# Designing a Binder for an Exiguobacterium DUF3599 Family Protein

The target is a DUF3599 family protein from unclassified Exiguobacterium, and the binder is a small helical protein.

Target sequence: MAFEEMLSDRCTIKRQIPLEPSYDDYGNPVTETTLGTIATNVPCYMVRKTHDLIQSTSYQTLRENWKVTFPIDADVQVNDILIIDDMELVAGTPRNVKDHHLSVFATQDIAL

Starting binder sequence: SDEEEQKRKELKMRYNMLMMLLKEMGVFQKLSALVQKLIDNGAEEKVVDEIEEELKSQSSPHVQAALFNLYEIVELLQ

Backbone model:
């Protein structure tokens, strides 16, 4: 079994990309961003790790925690949106594992 | 806790997968005791390095998958 055959999931990576600078009413520079697609059909392997219930006086949120394994050359950055199996996950900082693969912890918040 | 239970299940899965790959590579008899030593005693760097070196010396399409499972076991034991 080859390692690439173990990466059975497919990911679309999206990232906030800066737009051309503009100025506010006071002449201060403002950099706006838009959500752009960095890559599609990126092989990966997704495993659910844990879930957390987050409560406030006004709402409840279930936070699903995932670990996503990528090939070492994948272009993943912290705060990227990882779209896998119709789920949208927010990427944590990618960790390089022995120059073998990337390990990315990512979260999904679900309103209850 | 759910985290400890999920970790134990994942460790078992990675161990089984690694042992299967060692058999497919023809190195099970050479390496199985070292892998068990990791499980029993924790991820001692010298033991991990010995397993890693032997795996990397193989001319098998399974080497990269075996290394993945080894590194996952090490992470889970920390």
């Amino acid at each position: 079994m080859a390692f690439e055959e173990m990466l059975s999931d497919r990911c679309t990576i999206k990232r906030q990309i800066p737009l051309e600078p503009s100025y506010d009413d006071y002449g201060n520079p403002v950099t706006e961003t838009t959500l752009g697609t960095i890559a599609t059909n990126v092989p990966c392997y997704m495993v659910r790790k844990t879930h957390d219930l987050i409560q406030s006086t006004s709402y409840q949120t279930l936070r699903e925690n995932w670990k996503v394994t990528f090939p070492i050359d994948a272009d993943v950055q912290v705060n990227d949106i990882l779209i896998i199996d119709d789920m949208e996950l927010v990427a944590g900082t990618p960790r390089n594992v022995k120059d073998h693969h990337l390990s990315v912890f990512a979260t999904q918040d679900i309103a209850l | 806790s759910d985290e400890e239970e999920q970790k134990r299940k994942e460790l078992k899965m990675r161990y089984n997968m690694l042992m299967m790959l060692l058999k497919e590579m023809g190195v099970f008899q050479k390496l199985s005791a070292l892998v068990q030593k990791l499980i029993d005693n924790g991820a001692e760097e010298k033991v991990v390095d010995e397993i890693e070196e032997e795996l990397k010396s193989q001319s098998s399409p399974h080497v990269q998958a075996a290394l993945f499972n080894l590194y996952e076991i090490v992470e889970l034991l920390q």

Every structure and every change in binding described here comes from computation, and none has been checked by measurement.

## E52D

In the first mutant, Glu52 in helix 3 of the binder becomes Asp. Predicted binding is strongly reduced, so the starting design remains the template. Glu52 makes only a light contact with the target's Lys98, and with Asp in its place the model no longer settles on a dependable arrangement of the two proteins. The negative charge is kept, so charge alone cannot account for the loss. Asp is one carbon shorter, which may leave it less able to reach the lysine, but so slight a starting contact does not really explain so large an effect.

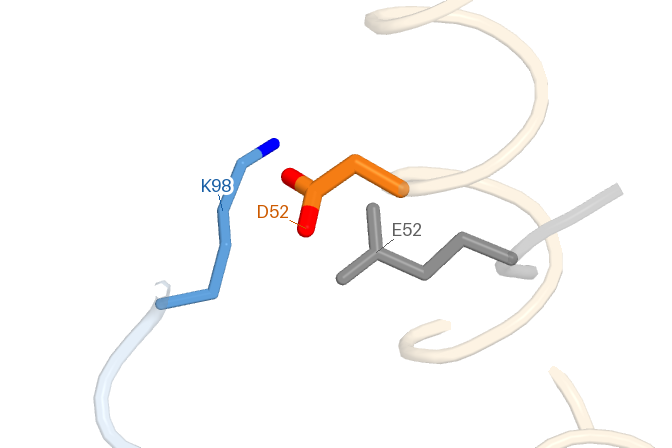
Close-up of E52D near the target's Lys98, with the old side chain in gray, the new one in orange and the target in blue; the mutant is laid onto the earlier design's pose. In every panel, a dashed line is a polar contact in that particular model; the text follows the consensus of the predictions, so the two can differ.

## Q64T and E75Y

Two replacements in helix 4 of the binder are made together: Gln64 becomes Thr and Glu75 becomes Tyr. The pair is computed to be highly unfavorable, and the template stands. In the template, Gln64 packs against the target's Phe3 and hydrogen-bonds to its His100 through both backbone and side chain, while Glu75 forms salt bridges with the target's Lys67 and Arg95. The mutant gives no reliable pose in which to look for these contacts. Tyr carries no negative charge to pair with the two basic residues, a likely part of the problem, though the two replacements cannot be separated here.

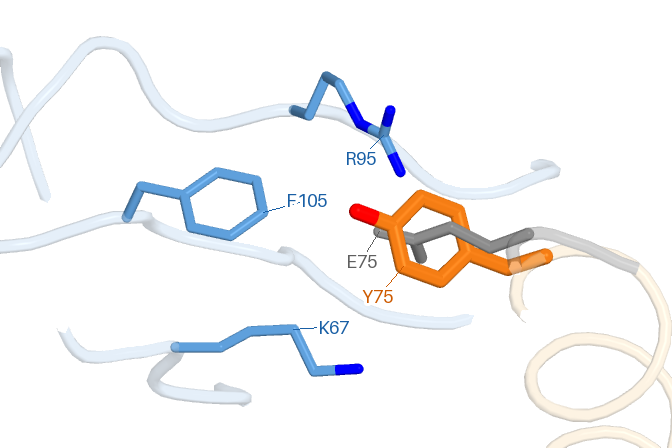
Close-up of E75Y, with the target's Lys67, Arg95 and Phe105.

## L21M and Q64Y

This mutant joins Leu21 to Met in helix 1 with Gln64 to Tyr in helix 4. It scores below the template in the computation, a plain loss, and is not carried forward. Met21 touches the target's Met1 and Met6 only lightly, much as Leu21 touched Met1. Tyr64 holds on to Phe3, adds packing against His100, and keeps hydrogen bonds to His100, although its side chain now bonds to the backbone of that residue. The contacts look at least as rich as before, so they do not explain the result. More contact is evidently not always better in these predictions.

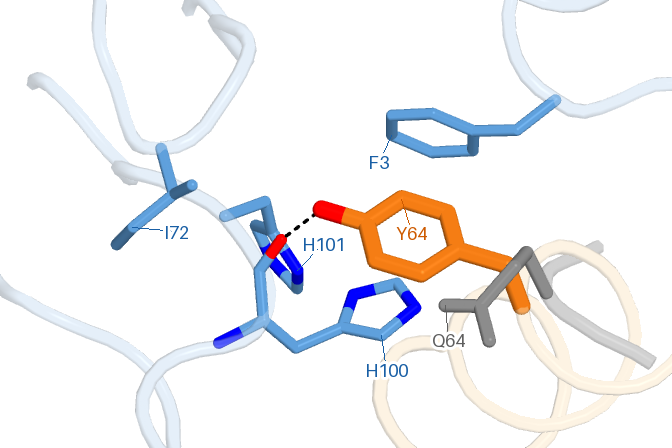
Close-up of Q64Y, with the target's Phe3, Ile72, His100 and His101.

## F68W

Phe68, in helix 4 of the binder, is replaced by Trp. The change is predicted to be beneficial, and the mutant becomes the new template. Phe68 already packs against the target's Phe3, Met6, Thr69 and His101. Trp68 keeps all four and extends to Leu7, Tyr45 and His100, while the binder's Met17 also comes to pack on Met6. The likely reason is size: the larger aromatic surface covers more of a patch made mostly of greasy and aromatic side chains.

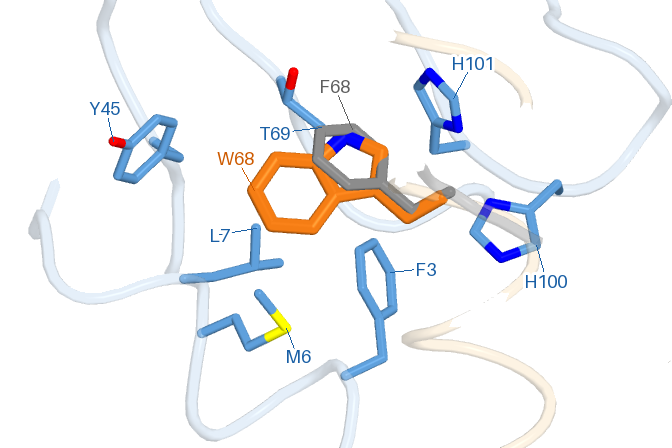
Close-up of F68W, with the target's Phe3, Met6, Leu7, Tyr45, Thr69, His100 and His101.

## R14M

Here Arg14 in helix 1 of the binder becomes Met. Predicted binding falls sharply, and the F68W design stays as the template. Arg14 only grazes the target's Tyr45, yet the mutant has no dependable pose. The replacement removes a positive charge while keeping a fairly long side chain. That may matter, but the faint contact with Tyr45 gives no clear account of the size of the loss.

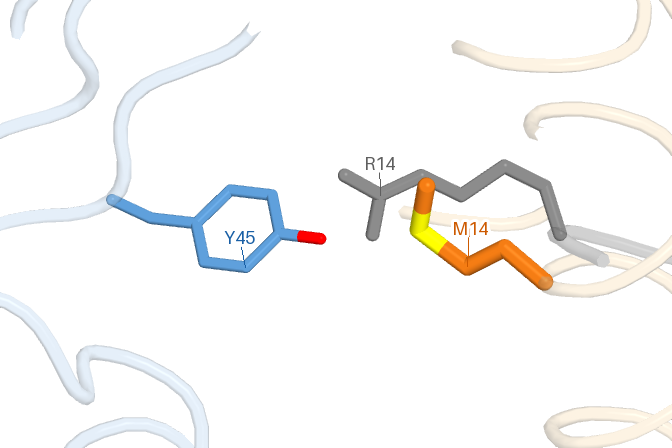
Close-up of R14M beside the target's Tyr45, with the mutant laid onto the earlier design's pose.

## R14N and M17Q

Two helix 1 residues change at once: Arg14 to Asn and Met17 to Gln. The double mutant is computed to be far less favorable than the template, which is kept. Arg14 brushes the target's Tyr45, and Met17 packs on the target's Met6; with both replaced, the predicted complex loses its definition. Gln is polar and probably a poorer partner for the greasy Met6 than Met is. Still, Arg14 is altered too, so the loss cannot be pinned on either residue.

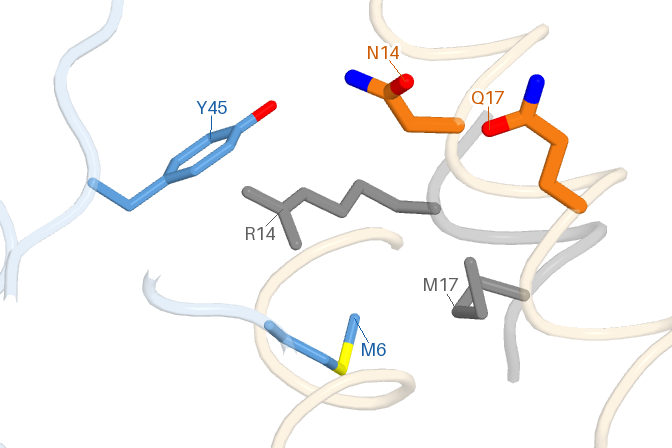
Close-up of R14N and M17Q, with the target's Met6 and Tyr45 and the mutant laid onto the earlier design's pose.

## N69H

Asn69, in helix 4 of the binder, becomes His. The replacement is predicted to be neutral, and the template does not change. Both side chains make only a passing contact with the target's Met6. Nearby, the binder's Leu21 and Ala65 gain packing on that same methionine, but this brings no predicted benefit. Position 69 seems to lie at the margin of the interface, where a change in side chain has little to act on.

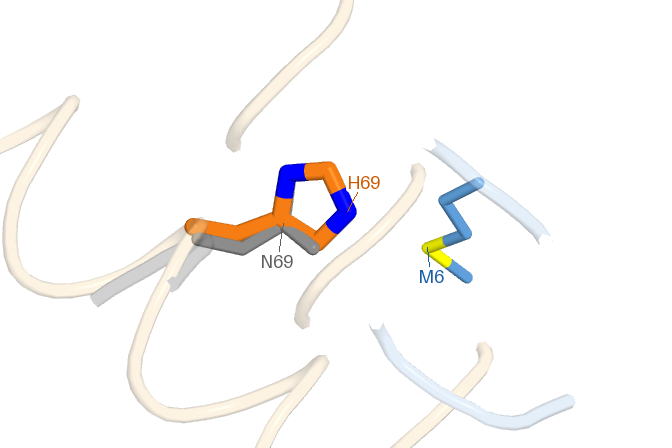
Close-up of N69H beside the target's Met6.

## S57K and Q64D

Ser57 in helix 3 becomes Lys, and Gln64 in helix 4 becomes Asp. Together they are computed to be unfavorable, by a clear margin, and the template is retained. Neither Ser57 nor Lys57 has a lasting contact with the target. Asp64 packs on the target's Phe3 and His100 and keeps the backbone hydrogen bond to His100, but the side-chain hydrogen bond is gone. Trp68 also loses its packing on His100. The weakened hold on His100 is a plausible cause, with the caveat that two residues changed.

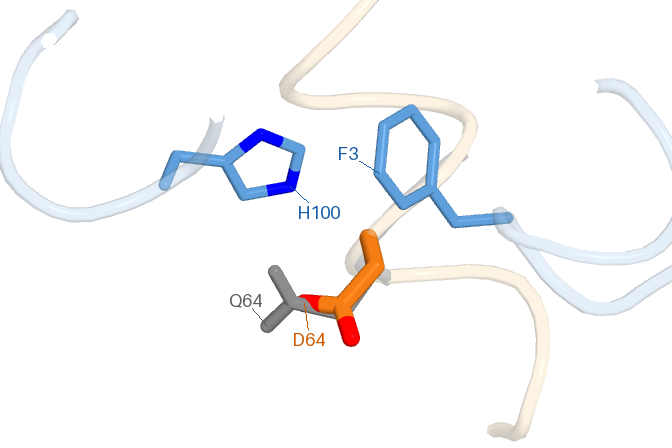
Close-up of Q64D, with the target's Phe3 and His100.

## E72Q

Glu72, in helix 4 of the binder, is replaced by Gln. The mutant scores far below the template in the computation and is set aside. Glu72 forms a salt bridge with the target's Lys67. Gln is almost the same size but uncharged, so it cannot form that bridge, and no trustworthy pose emerges. Since so little else differs between the two side chains, the missing negative charge is the likeliest reason.

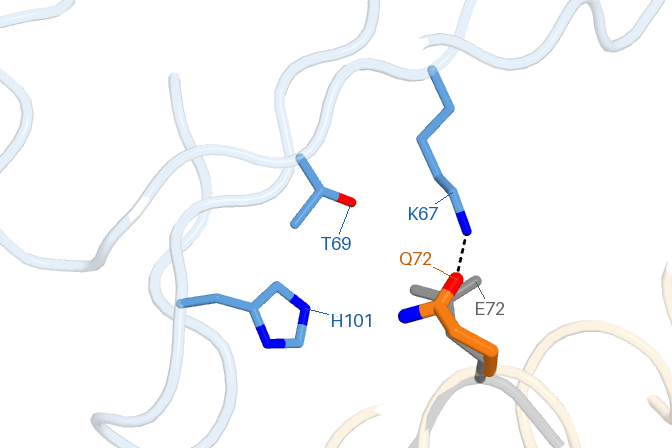
Close-up of E72Q, with the target's Lys67, Thr69 and His101.

## E3D and Q64S

This mutant pairs Glu3 to Asp in helix 1 with Gln64 to Ser in helix 4. Predicted binding is greatly improved, and the design carrying both replacements becomes the template. Asp3 still packs on the target's Thr50, as Glu3 did, and adds a hydrogen bond to the target's His51. Ser64 gives up the packing on Phe3 yet keeps both the backbone and the side-chain hydrogen bonds to His100. The new bond to His51 may contribute, but the two replacements were made together and the gain cannot be divided between them.

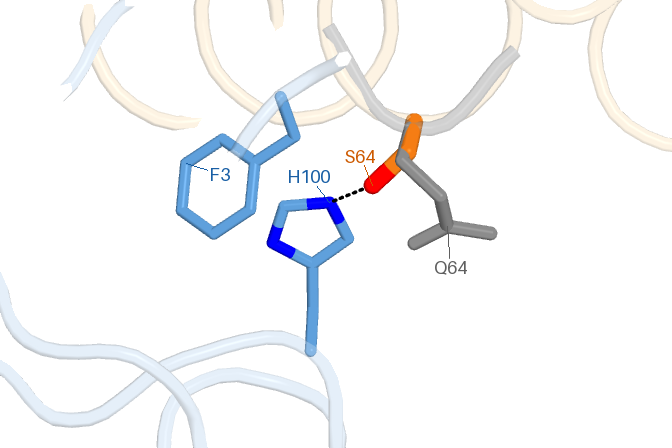
Close-up of Q64S, with the target's Phe3 and His100.

## P61F and E75D

Pro61, in a loop of the binder, becomes Phe, and Glu75 in helix 4 becomes Asp. Predicted binding is essentially unchanged, and the template holds its place. Pro61 lightly touches the target's Met1 and Ala2, whereas Phe61 packs properly on Met1. Asp75 keeps the salt bridges to the target's Lys67 and Arg95. Keeping the acid at position 75 probably helps to preserve the interface, although a small gain at one site could be hiding a small loss at the other.

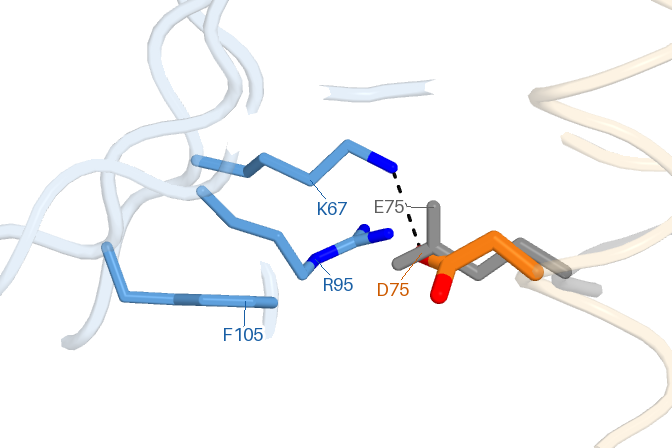
Close-up of E75D, with the target's Lys67, Arg95 and Phe105.

## Y71D

Tyr71 in helix 4 of the binder becomes Asp. This is predicted to be strongly deleterious, and the template remains. Tyr71 packs on the target's Val97, Lys98 and His100; Asp71 merely brushes Val97 and His101. Trp68 loses its packing on Leu7 and His100, and Glu75 loses its salt bridge with Arg95. A new hydrogen bond from Asp3 to the backbone of His51 does not make up for this. Asp is probably too small and too polar to replace the broad aromatic surface of Tyr.

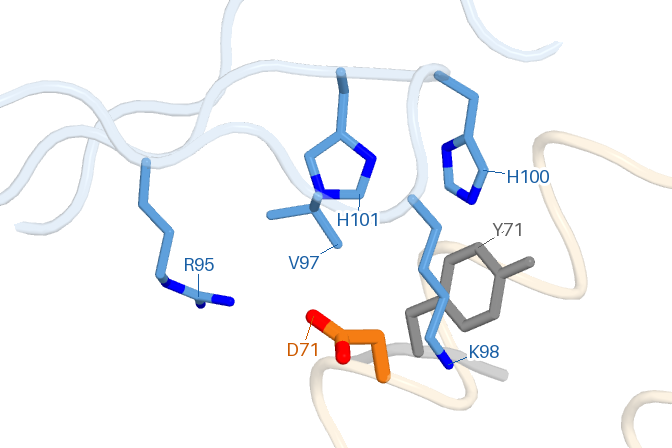
Close-up of Y71D, with the target's Arg95, Val97, Lys98, His100 and His101.

## L76V

Leu76, toward the end of helix 4 of the binder, becomes Val. The mutant is computed to be less favorable than the template, which stays in use. Leu76 has a slight contact with the target's Lys49, and the shorter Val has no steady one. In helix 1, Asp2 loses its salt bridge with the target's Arg48 and Asp3 its packing on Thr50. These losses fit the poorer prediction, but the contacts do not show how a change at position 76 brings them about.

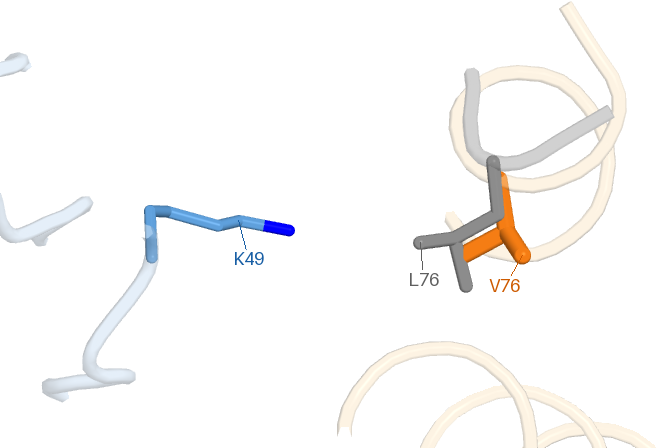
Close-up of L76V beside the target's Lys49.

## D2W

Asp2, near the start of helix 1 of the binder, is replaced by Trp. The effect on predicted binding is negligible, so the template is kept. Asp2 forms a salt bridge with the target's Arg48. Trp2 instead packs on Val47, Lys49 and Lys67, and Asp3 gains a backbone-to-backbone hydrogen bond with Lys49, but Glu10 loses its salt bridge with that lysine. The new packing appears to offset the lost charge pairs, trading one kind of contact for another.

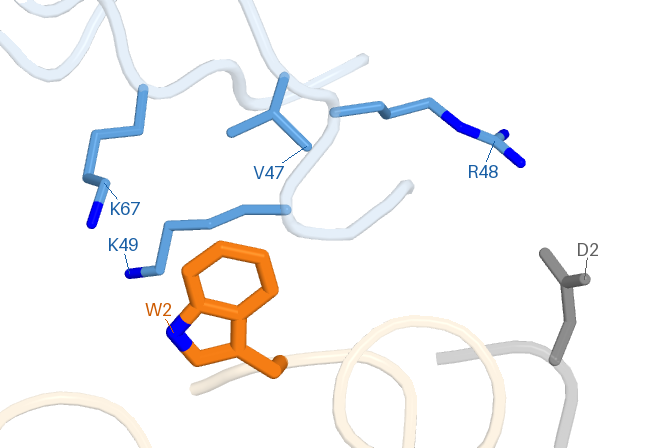
Close-up of D2W, with the target's Val47, Arg48, Lys49 and Lys67 and the old binder laid onto the new pose.

## M17W

Met17, in helix 1 of the binder, becomes Trp. It is computed to be favorable, a clear improvement, and the mutant becomes the template. Met17 packs on the target's Met6; Trp17 keeps that contact and adds Tyr45. Alongside it, Met13 now packs on Tyr45 and Glu10 on Val47. A larger aromatic side chain probably suits this greasy, aromatic part of the target because it can cover both Met6 and Tyr45.

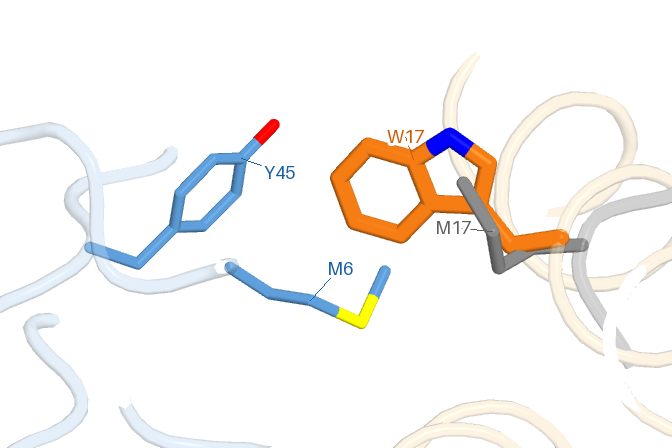
Close-up of M17W, with the target's Met6 and Tyr45.

## E75L

Glu75, in helix 4 of the binder, becomes Leu, with no other change. Predicted binding drops steeply, and the template is unchanged. The glutamate's salt bridges with the target's Lys67 and Arg95 are impossible for Leu, and the model finds no convincing pose. A greasy, uncharged side chain facing two basic residues is the probable fault. As a single replacement, this shows the sensitivity of position 75 without a second change to confuse it.

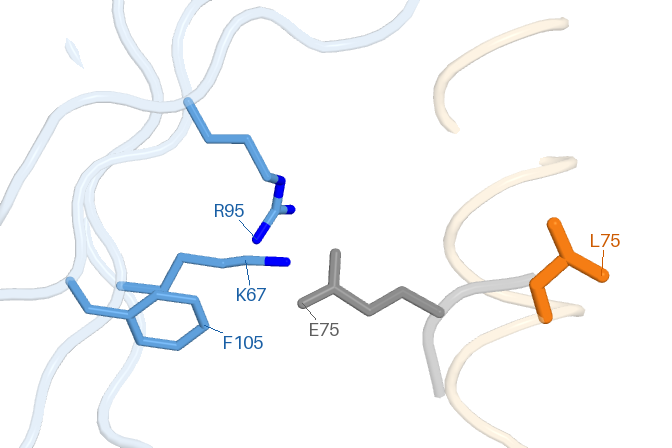
Close-up of E75L, with the target's Lys67, Arg95 and Phe105 and the mutant laid onto the earlier design's pose.

## Y71R

Tyr71, in helix 4 of the binder, becomes Arg. The mutant falls below the template in predicted binding, a plain loss, and is not adopted. Arg71 still packs on the target's Lys98 but gives up Val97 and His100, and it brings its positive charge close to that of the lysine. Ser64 gains packing on His100 while Trp68 loses it. Repulsion between like charges, along with the loss of the aromatic ring, likely makes Arg a poor substitute.

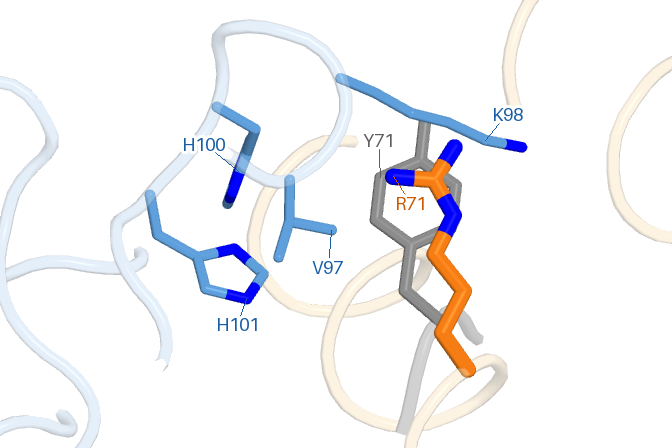
Close-up of Y71R, with the target's Val97, Lys98, His100 and His101.

## R14V

Arg14, in helix 1 of the binder, becomes Val. The replacement is predicted to be severely deleterious, and the M17W design remains the template. Arg14 grazes the target's Tyr45 and Val47, and Val14 has no steady contact at all. Asp2 also loses its salt bridge with Arg48, and Asp3 its hydrogen bond to His51. Val is shorter and uncharged, but Arg14's own light contacts are too weak to explain why so much is lost.

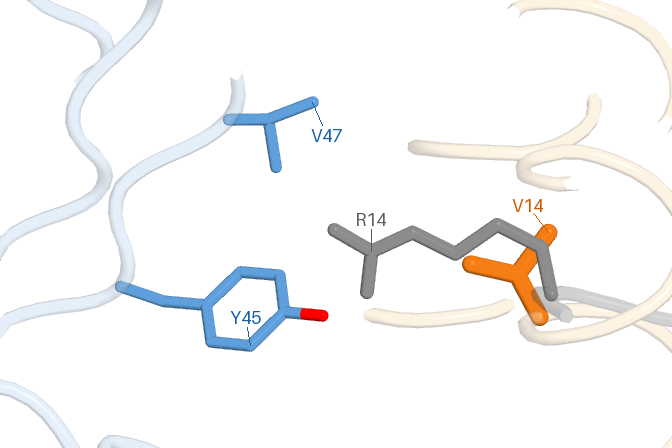
Close-up of R14V, with the target's Tyr45 and Val47.

## The Resulting Design

The best design carries E3D, M17W, Q64S and F68W, and its predicted binding is far better than that of the starting design.

Final binder sequence: SDDEEQKRKELKMRYNWLMMLLKEMGVFQKLSALVQKLIDNGAEEKVVDEIEEELKSQSSPHVSAALWNLYEIVELLQ

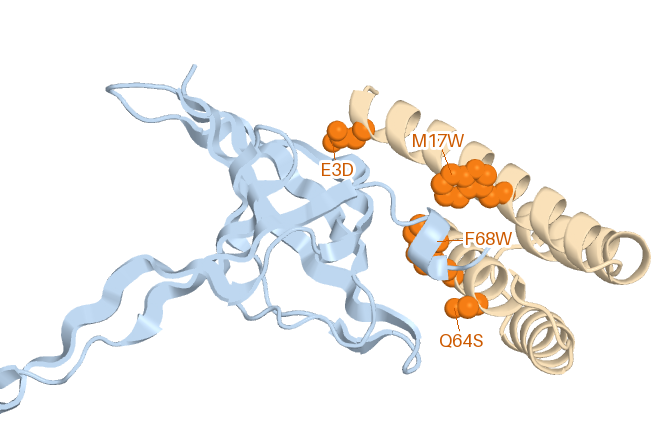
The whole final complex, with the target in pale blue, the binder in pale orange and the side chains that differ from the start shown as orange spheres.

## What This Target Wants from a Binder

The predictions favor broad aromatic side chains in the middle of the interface. At binder position 68, Trp is preferred to Phe, covering the target's Phe3, Met6, Leu7, Tyr45, Thr69, His100 and His101. At position 17, Trp is preferred to Met, against Met6 and Tyr45. Position 71 favors Tyr, beside Val97, Lys98 and His100; a small acid and a positively charged side chain both do worse there.

Around this core, the target's basic residues call for acids. Position 72 favors Glu, facing Lys67, and loses heavily with neutral Gln. Position 75 needs a negative charge for Lys67 and Arg95: Leu alone is strongly unfavorable, Tyr fails as part of a pair, and Asp is tolerated alongside P61F. Position 52 favors Glu over Asp, near Lys98, for reasons that remain unclear. Position 2 is more forgiving, since Asp and Trp are predicted to do equally well.

Some lessons are less certain. Ser64, which hydrogen-bonds to His100, and Asp3, which reaches Thr50 and His51, arrived together in a much improved design, so their separate worth is unknown. Thr, Tyr and Asp at position 64 all appeared in weaker pairs, never alone. Arg14 is best left in place, as every mutant that lost it fared far worse, even though its visible contacts are slight. Leu76 is also preferred to Val.

In short, the predictions favor wide aromatic surfaces over the greasy patch and acids opposite the lysines and arginines. They advise against removing those acids, placing positive charge beside Lys98, or assuming that a residue with little contact can be changed freely.